The target is SphR, the alkaline phosphatase synthesis transcriptional regulatory protein, from Eubacteriales.

Target sequence: MLTGYRCGCDDYIAKPFSVNVLKQKITVLLKRTQNDKAIFKYEGLTVDYDKMLVTINDTECKLTPTEYKLLSYMTTNQGKVLTRSILLEQIWDSDGNYVDENTLSVYIRRLRAKLEKNVAAPQYVRTVFGIGYTLGE

Starting binder, a nanobody numbered sequentially from its first residue: QVQLVESGGGLVQAGGSLRLSCAASGSIFRYLVFGWYRQAPGKERELVAAISSIRGSTYYADSVKGRFTISRDNAKNTVYLQMNSLKPEDTAVYYCAAQYLDRIDLYWGQGTQVTVSS

Modelled complex:
């Protein structure tokens, strides 16, 4: 668990003189908070990106490097519909390792086996019929 | 090999209701997710409703939302499409489709005709 993690507000807001300066500092702070996000949480799933540590209901979940890469991409894109082609491109093709279409299915199955209480009714790695997958709702 | 058999189509007056059934066999039902497609003459096949898992979300095309309800009965290995407030533009061949939770490839039934008269 990332016990010492704290919100590092990197800039003080200049109060007296400029709405535009305040608006800009708020925008930068929001981007930094988003870019500095080290922990993903959704229900019982936690991903610590700095440690590459995944837990389910506070129990460590050991993933292979490719399984972690897949989960990390999905959690970073929580709620978005991720097509087969997007996932193949992002997880394998970006490394120059073009794989057949069944490879994704194998890793989805493996990931669900490690994360889901009931693989027939997934809570985290969900199927979007005819399109692809999404993380959560 | 997944096999799908549709039934419940027919002729109905506008404003009426029909319930389509899709019996699935040849695979473990709980590992399948389902959709209903329709194809009117001269039109492309379109997805009208889908149901992903026992507690998963449903999807409805805007043209049928509020009128159609997809459901599944795991004890009977059957998927239903309850179609209410039918309109002539709902006239089409309706197809049940299935896929495994971890795959995208679709298996298709043979289709059942629904005709809505004015």
């Amino acid at each position: 668990m990332l016990t010492g993690y704290r919100c590092g507000c990197d800039d003080y807001i200049a109060k007296p003189f400029s709405v535009n300066v305040l608006k800009q500092k708020i925008t930068v702070l929001l981007k930094r908070t988003q870019n500095d996000k080290a922990i993903f949480k959704y229900e019982g799933l936690t991903v610590d990106y700095d440690k590459m540590l995944v837990t389910i209901n506070d129990t460590e979940c050991k993933l292979t490097p490719t399984e972690y890469k897949l989960l990390s991409y999905m959690t970073t894109n929580q709620g978005k519909v991720l097509t087969r082609s997007i996932l193949l491109e992002q997880i394998w093709d970006s490394d120059g390792n073009y794989v057949d279409e069944n490879t994704l299915s194998v890793y989805i199955r493996r990931l669900r086996a490690k994360l889901e209480k009931n693989v027939a009714a997934p809570q985290y790695v969900r199927t979007v019929f005819g399109i692809g997958y999404t993380l959560g709702e | 090999q997944v096999q799908l058999v549709e039934s419940g189509g027919g002729l109905v007056q506008a404003g009426g209701s029909l319930r389509l059934s899709c019996a699935a066999s040849g695979s473990i039902f709980r590992y399948l997710v389902f959709g209903w497609y329709r194809q009117a003459p001269g039109k492309e096949r379109e997805l009208v409703a889908a149901i992903s898992s026992i507690r998963g979300s449903t999807y409805y095309a805007d043209s049928v939302k509020g009128r159609f309800t997809i459901s599944r009965d795991n004890a009977k290995n059957t998927v239903y499409l309850q179609m209410n407030s039918l309109k002539p533009e709902d006239t089409a061949v309706y197809y049940c489709a299935a896929q495994y939770l971890d795959r995208i490839d679709l298996y298709w039934g043979q289709g059942t005709q629904v005709t809505v008269s004015s």

No laboratory measurements stand behind what follows; the structures and the binding effects are all computed predictions.

Q: Tell me whether a mutant with Y31D in CDR1 and S52T and Y59S in CDR2 is predicted to gain or lose affinity for the target.

A: It gains affinity, by a large predicted margin, and all three edits carry forward as the reference. Y31 packs on target A120, while D31 has no steady contact. T52 only brushes target T127, and position 59 touches nothing steadily before or after. Elsewhere, binder I54 gains a backbone-to-backbone H-bond with A120, and L101 reaches T127, though I104 leaves R84. The new contacts may contribute, but they don't show which edit matters.

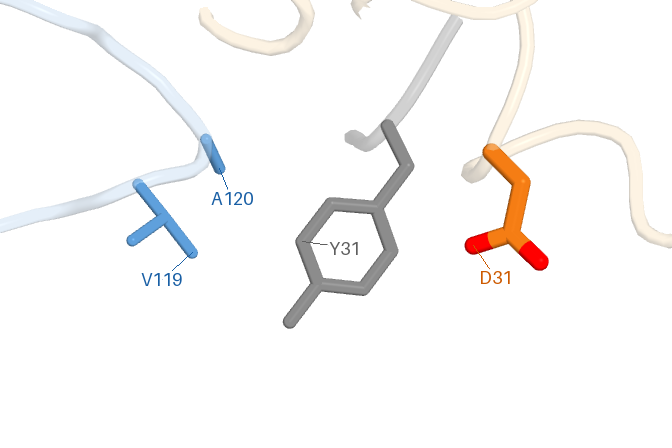
Y31D near target V119 and A120, with the old side chain in gray, the new one in orange and the target's residues in blue. Throughout, dashed lines are the polar contacts of just the one model drawn; the text counts only contacts that most of the models share.

Q: Would Q99E, L101Y and L106F, all in CDR3, help or hurt the predicted interaction with the target?

A: Hurt, and severely. In the reference, Q99 packs on target F129 and its side chain H-bonds to the backbone of G130. L101 packs on A120, P122 and T127 while its backbone H-bonds to R112 and T127, and L106 packs on F129 and G130. The model can't place this mutant reliably, so no new contacts can be read. The added bulk at 101 and 106 may fit poorly, but the three edits can't be separated. The reference stays.

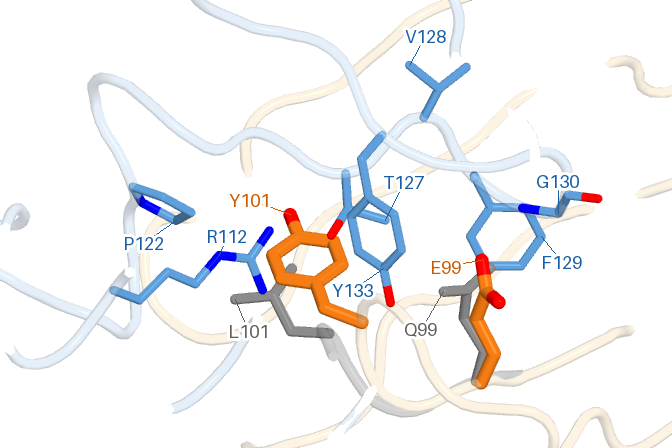
L101Y and Q99E laid onto the earlier design's pose, near target R112, P122, T127, F129 and G130.

Q: Explain whether the mutant with V33A in CDR1 and I104F and D105P in CDR3 is predicted to gain or lose affinity compared with the reference.

A: It loses affinity, by a wide predicted margin, and the reference stands. V33 packs on target F129, I104 packs on the G130 to Y133 stretch, and D105 forms a salt bridge with R84. The mutant has no dependable modelled pose. One likely cost is charge: proline can't form the salt bridge that D105 makes with R84. The share of each edit stays unknown.

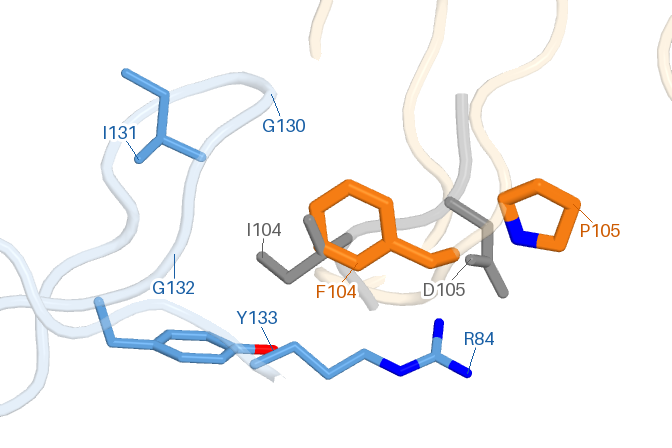
I104F and D105P laid onto the earlier design's pose, near target R84, G130, I131, G132 and Y133.

Q: Tell me whether R103E, a single edit in CDR3, is predicted to gain or lose affinity for the target.

A: It loses affinity in the prediction, plainly though not drastically, so R103 stays. R103 packs on target S105, and its backbone H-bonds to Y133. E103 has only light contact with those two residues, and the H-bond is gone. Neighboring I104 picks up a contact with R84, which apparently doesn't make up for the loss.

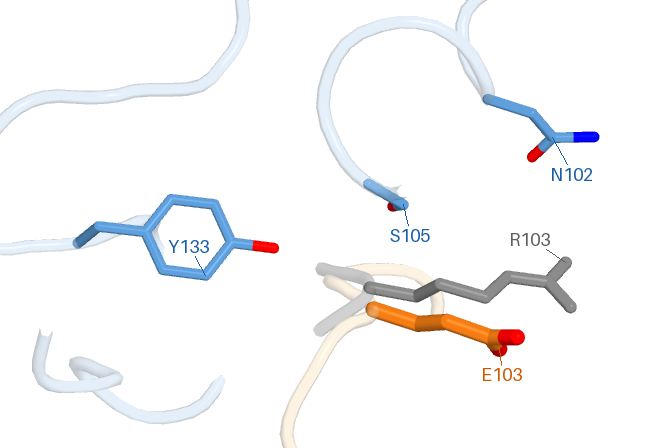
R103E near target N102, S105 and Y133.

Q: Would V33F in CDR1, together with I54P and S57R in CDR2, help or hurt the predicted interaction?

A: Help, clearly, and all three edits join the reference. V33 packs on target F129 alone; F33 packs on P122, T127 and F129. P54 gives up the backbone H-bond with A120 but packs on A120 and A121. S57 has no steady contact, whereas the side chain of R57 H-bonds to the backbone of P122 and packs on R126, despite the like charge. T52 now packs on F129, while R55 leaves A121 and L101 leaves P122 and T127. The larger aromatic surface of F33 probably suits this nonpolar patch, but no mutant tests it alone.

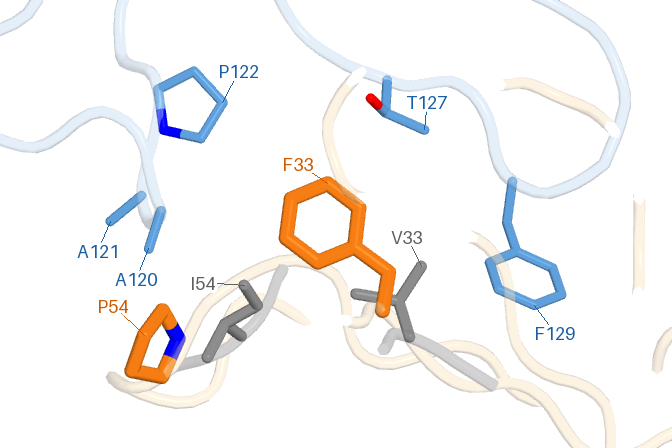
V33F and I54P near target A120, A121, P122, T127 and F129.

Q: Explain whether the mutant with A97Y, R103L and L106Q, all in CDR3, is predicted to gain or lose affinity compared with the reference.

A: It loses affinity, heavily, and the reference is unchanged. A97 packs on target F129, L106 packs on F129 and G130, and R103 lightly touches N102, S105 and Y133. None of the replacements can be placed with confidence. Polar Q106 is probably a poorer partner for F129 than leucine, though the other two edits may matter as much.

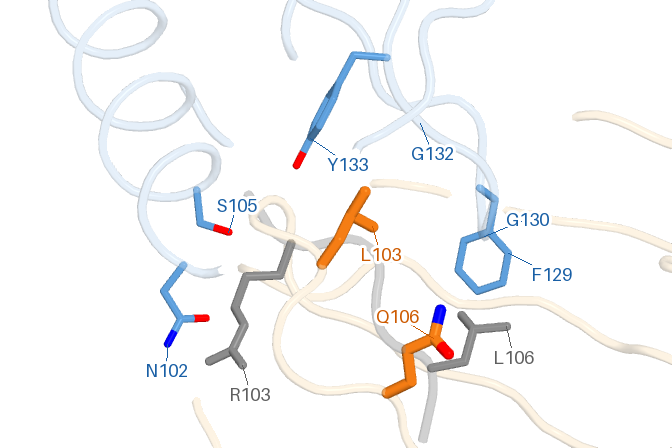
R103L and L106Q laid onto the earlier design's pose, near target N102, S105, F129, G130 and Y133.

Q: Tell me whether P54I and S59Y in CDR2, with D105P in CDR3, are predicted to gain or lose affinity for the target.

A: The mutant loses affinity, by a large predicted margin, and none of its edits is kept. P54 packs on target A120 and A121, S59 has no steady contact, and D105 holds its salt bridge with R84. The modelled pose is again unreliable. Losing the negative charge opposite R84 is a plausible cause, but not an isolated one.

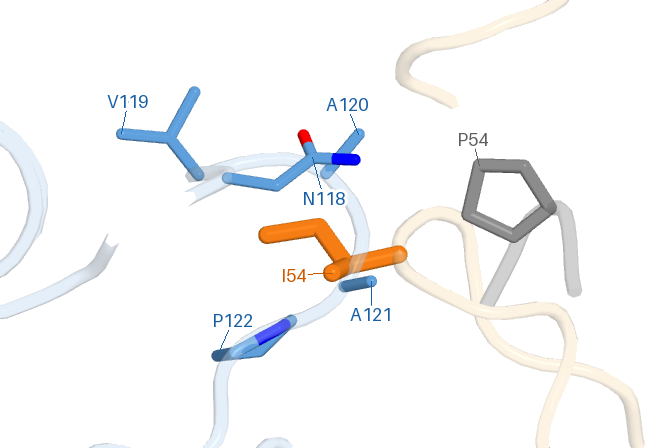
P54I laid onto the earlier design's pose, near target V119, A120, A121 and P122.

Q: Would G35T, a lone edit in CDR1, help or hurt the predicted interaction with the target?

A: Hurt, and badly, so G35 remains. It makes only a light contact with target F129, so little is lost there directly. Yet the mutant has no trustworthy modelled pose. Threonine is larger than glycine, and there may be no room for it; the contacts alone don't settle it.

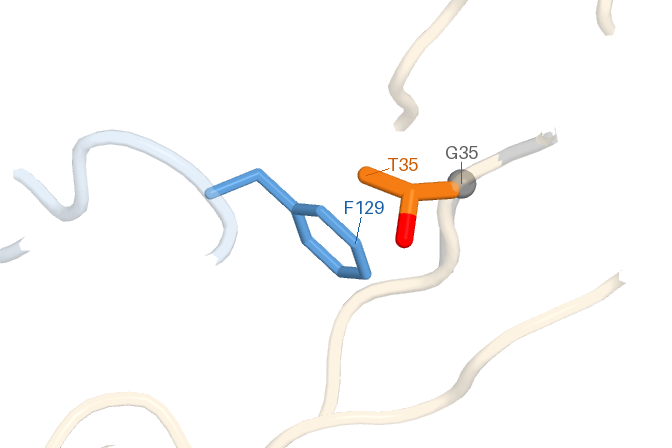
G35T laid onto the earlier design's pose, near target F129.

Q: Explain whether the mutant with L101P, R103G and I104P in CDR3 is predicted to gain or lose affinity compared with the reference.

A: It loses affinity, a plain predicted drop, and the reference holds. P101 keeps the backbone H-bonds to target R112 and T127 but no longer packs on A120. G103 swaps light contacts for a backbone H-bond to S105. P104 leaves G130, I131, G132 and Y133 for R84 and E101, and unedited D105 loses its salt bridge with R84. Those last two losses probably weigh most.

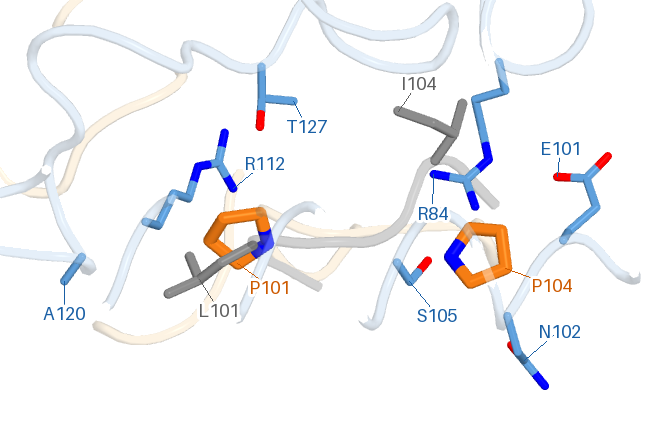
I104P and L101P near target R84, E101, N102, S105, R112, A120 and T127.

Q: Tell me whether the mutant with T52L, S53N and R57K, all in CDR2, is predicted to gain or lose affinity for the target.

A: It loses affinity, by a large predicted margin, and the reference stays. L52 still packs on target F129, but N53 loses S53's contact with A121. K57 gives up the H-bond to the backbone of P122 and forms a salt bridge with E137, still close to like-charged R126. L101 gains R112 and P122 and I104 gains R84, while P54 leaves A120 and I104 leaves G130. These mixed changes don't explain so large a loss.

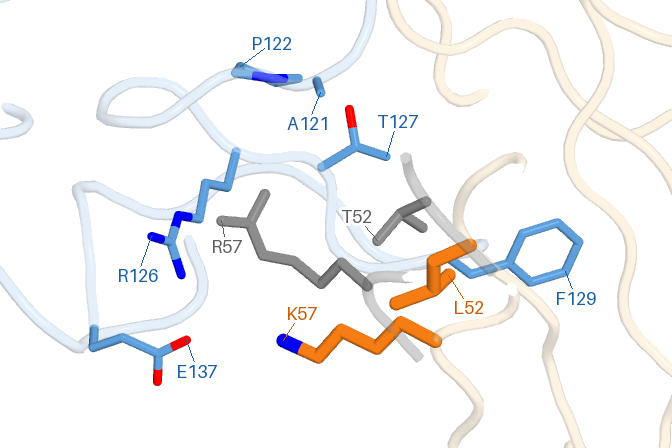
R57K and T52L near target A121, P122, R126, T127, F129 and E137.

Q: Would T52I, S53N and R57Y in CDR2 help or hurt the predicted interaction?

A: Hurt, and again severely, with nothing carried forward. The reference has T52 on target F129, S53 on A121, and R57 packing on R126 and H-bonding to the backbone of P122. The mutant's pose is too uncertain to show what replaces them. Tyrosine is uncharged and shaped quite differently from arginine, so R57's contacts may be hard to recover, but the edits aren't separated.

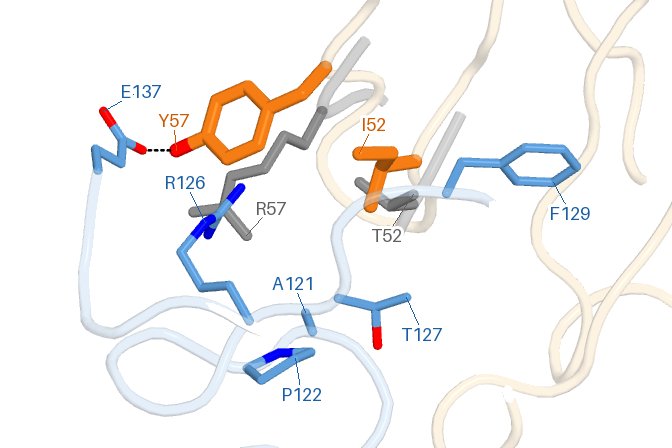
R57Y and T52I near target A121, P122, R126, T127, F129 and E137.

Q: Explain whether the mutant with A50M in CDR2 and L101Q and I104K in CDR3 is predicted to gain or lose affinity compared with the reference.

A: It loses affinity, by a wide predicted margin, and the reference stands. A50 packs on target F129, L101 packs on A120, and I104 packs on G130, I131, G132 and Y133. No reliable pose emerges for the mutant. A charged lysine is probably a poor substitute for isoleucine's nonpolar packing, though any of the three edits could be at fault.

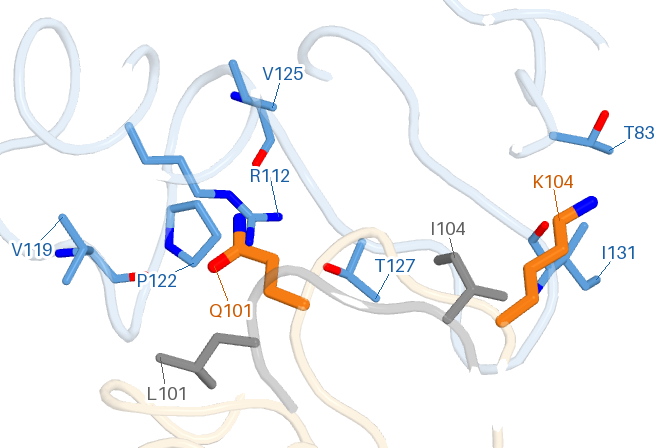
L101Q and I104K laid onto the earlier design's pose, near target R112, V119, P122, T127 and I131.

Q: Tell me whether S53G, on its own in CDR2, is predicted to gain or lose affinity for the target.

A: It gains affinity, a clear predicted improvement, and G53 enters the reference. S53 packs on target A121, while G53 only grazes A120. The contact shrinks even as the prediction improves, so the contacts don't explain the gain.

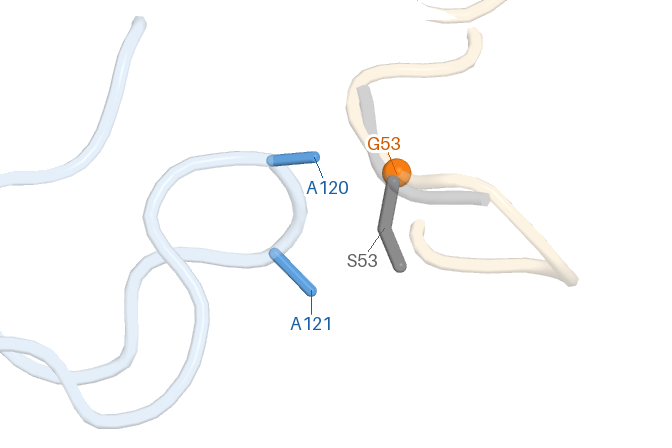
S53G near target A120 and A121.

Q: Would F34Y in CDR1, P54A in CDR2 and L101M in CDR3 help or hurt the predicted interaction?

A: Hurt, plainly, so the reference is kept. Y34 touches target F129 as lightly as F34 does, and M101 keeps L101's packing on A120 and its backbone H-bonds to R112 and T127. A54 trades packing on A121 for a backbone-to-backbone H-bond with A120. Unedited R103 loses its H-bond to N102, which may contribute to the drop.

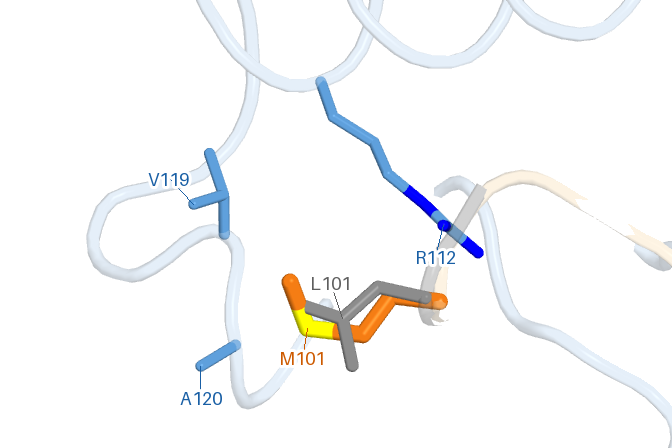
L101M near target R112, V119 and A120.

Q: Explain whether the mutant with R57E in CDR2 and L101Y and D102Y in CDR3 is predicted to gain or lose affinity compared with the reference.

A: It loses affinity, by a large predicted margin, and the reference remains. E57 forms a salt bridge with target R126 but loses the H-bond to the backbone of P122. Y101 keeps its backbone H-bonds and packs on V119 and A120. Y102 still packs on R109 and keeps its backbone H-bond to Y133, but loses the one to S105 and the salt bridge with R109. Uncharged tyrosine can't replace that salt bridge, a likely part of the cost.

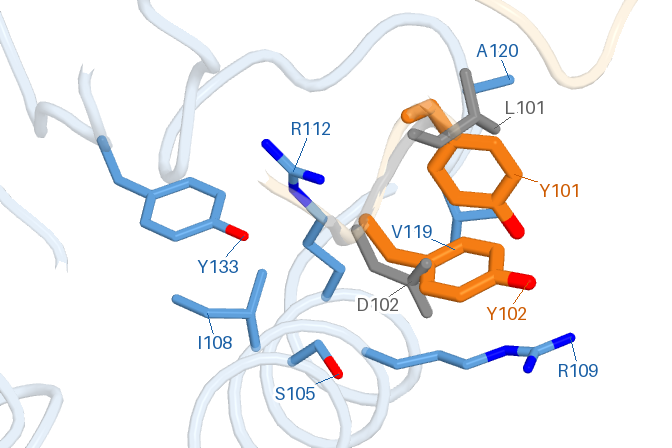
L101Y and D102Y near target S105, I108, R109, R112, V119, A120 and Y133.

The best design therefore carries Y31D, V33F, S52T, S53G, I54P, S57R and Y59S, and is predicted to bind far better than the start.

Final binder: QVQLVESGGGLVQAGGSLRLSCAASGSIFRDLFFGWYRQAPGKERELVAAITGPRGRTSYADSVKGRFTISRDNAKNTVYLQMNSLKPEDTAVYYCAAQYLDRIDLYWGQGTQVTVSS

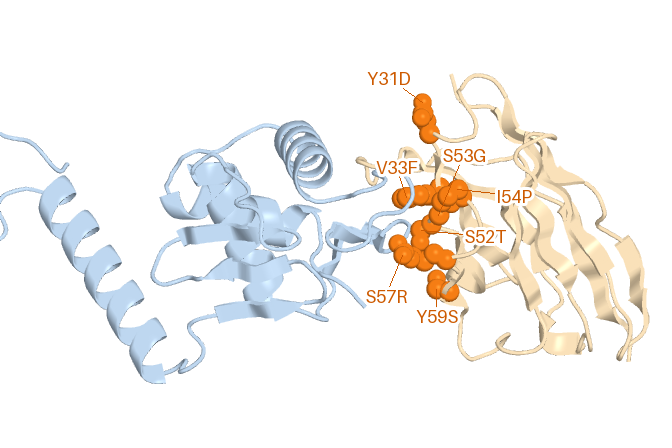
The whole final complex, with the target in pale blue, the binder in pale orange, and the side chains that differ from the start as orange spheres.

Q: What does this target want from a binder?

A: The predictions favor a nonpolar grip on target F129, shared by F33, Y37, A50, T52, A97 and L106, with Q99 adding an H-bond to the backbone of G130. Phenylalanine at 33 arrives in a winning group, while alanine there sits in a losing one. I104 covers G130 to Y133, and phenylalanine, proline and lysine all appear there only in losing mutants. L101 packs on A120 while its backbone bonds to R112 and T127; no substitute tried there wins, though none is tested alone.

Acidic side chains suit the target's arginines: D105 pairs with R84 and D102 with R109, and every mutant that removes either charge is predicted to do far worse, always alongside other edits. At 57, arginine does best in company, with lysine, tyrosine and glutamate all in losing groups.

The clearest cautions come from single edits: the predictions favor keeping G35 small and not turning R103 into glutamate. They also favor glycine at 53, a reminder that more contact isn't always better.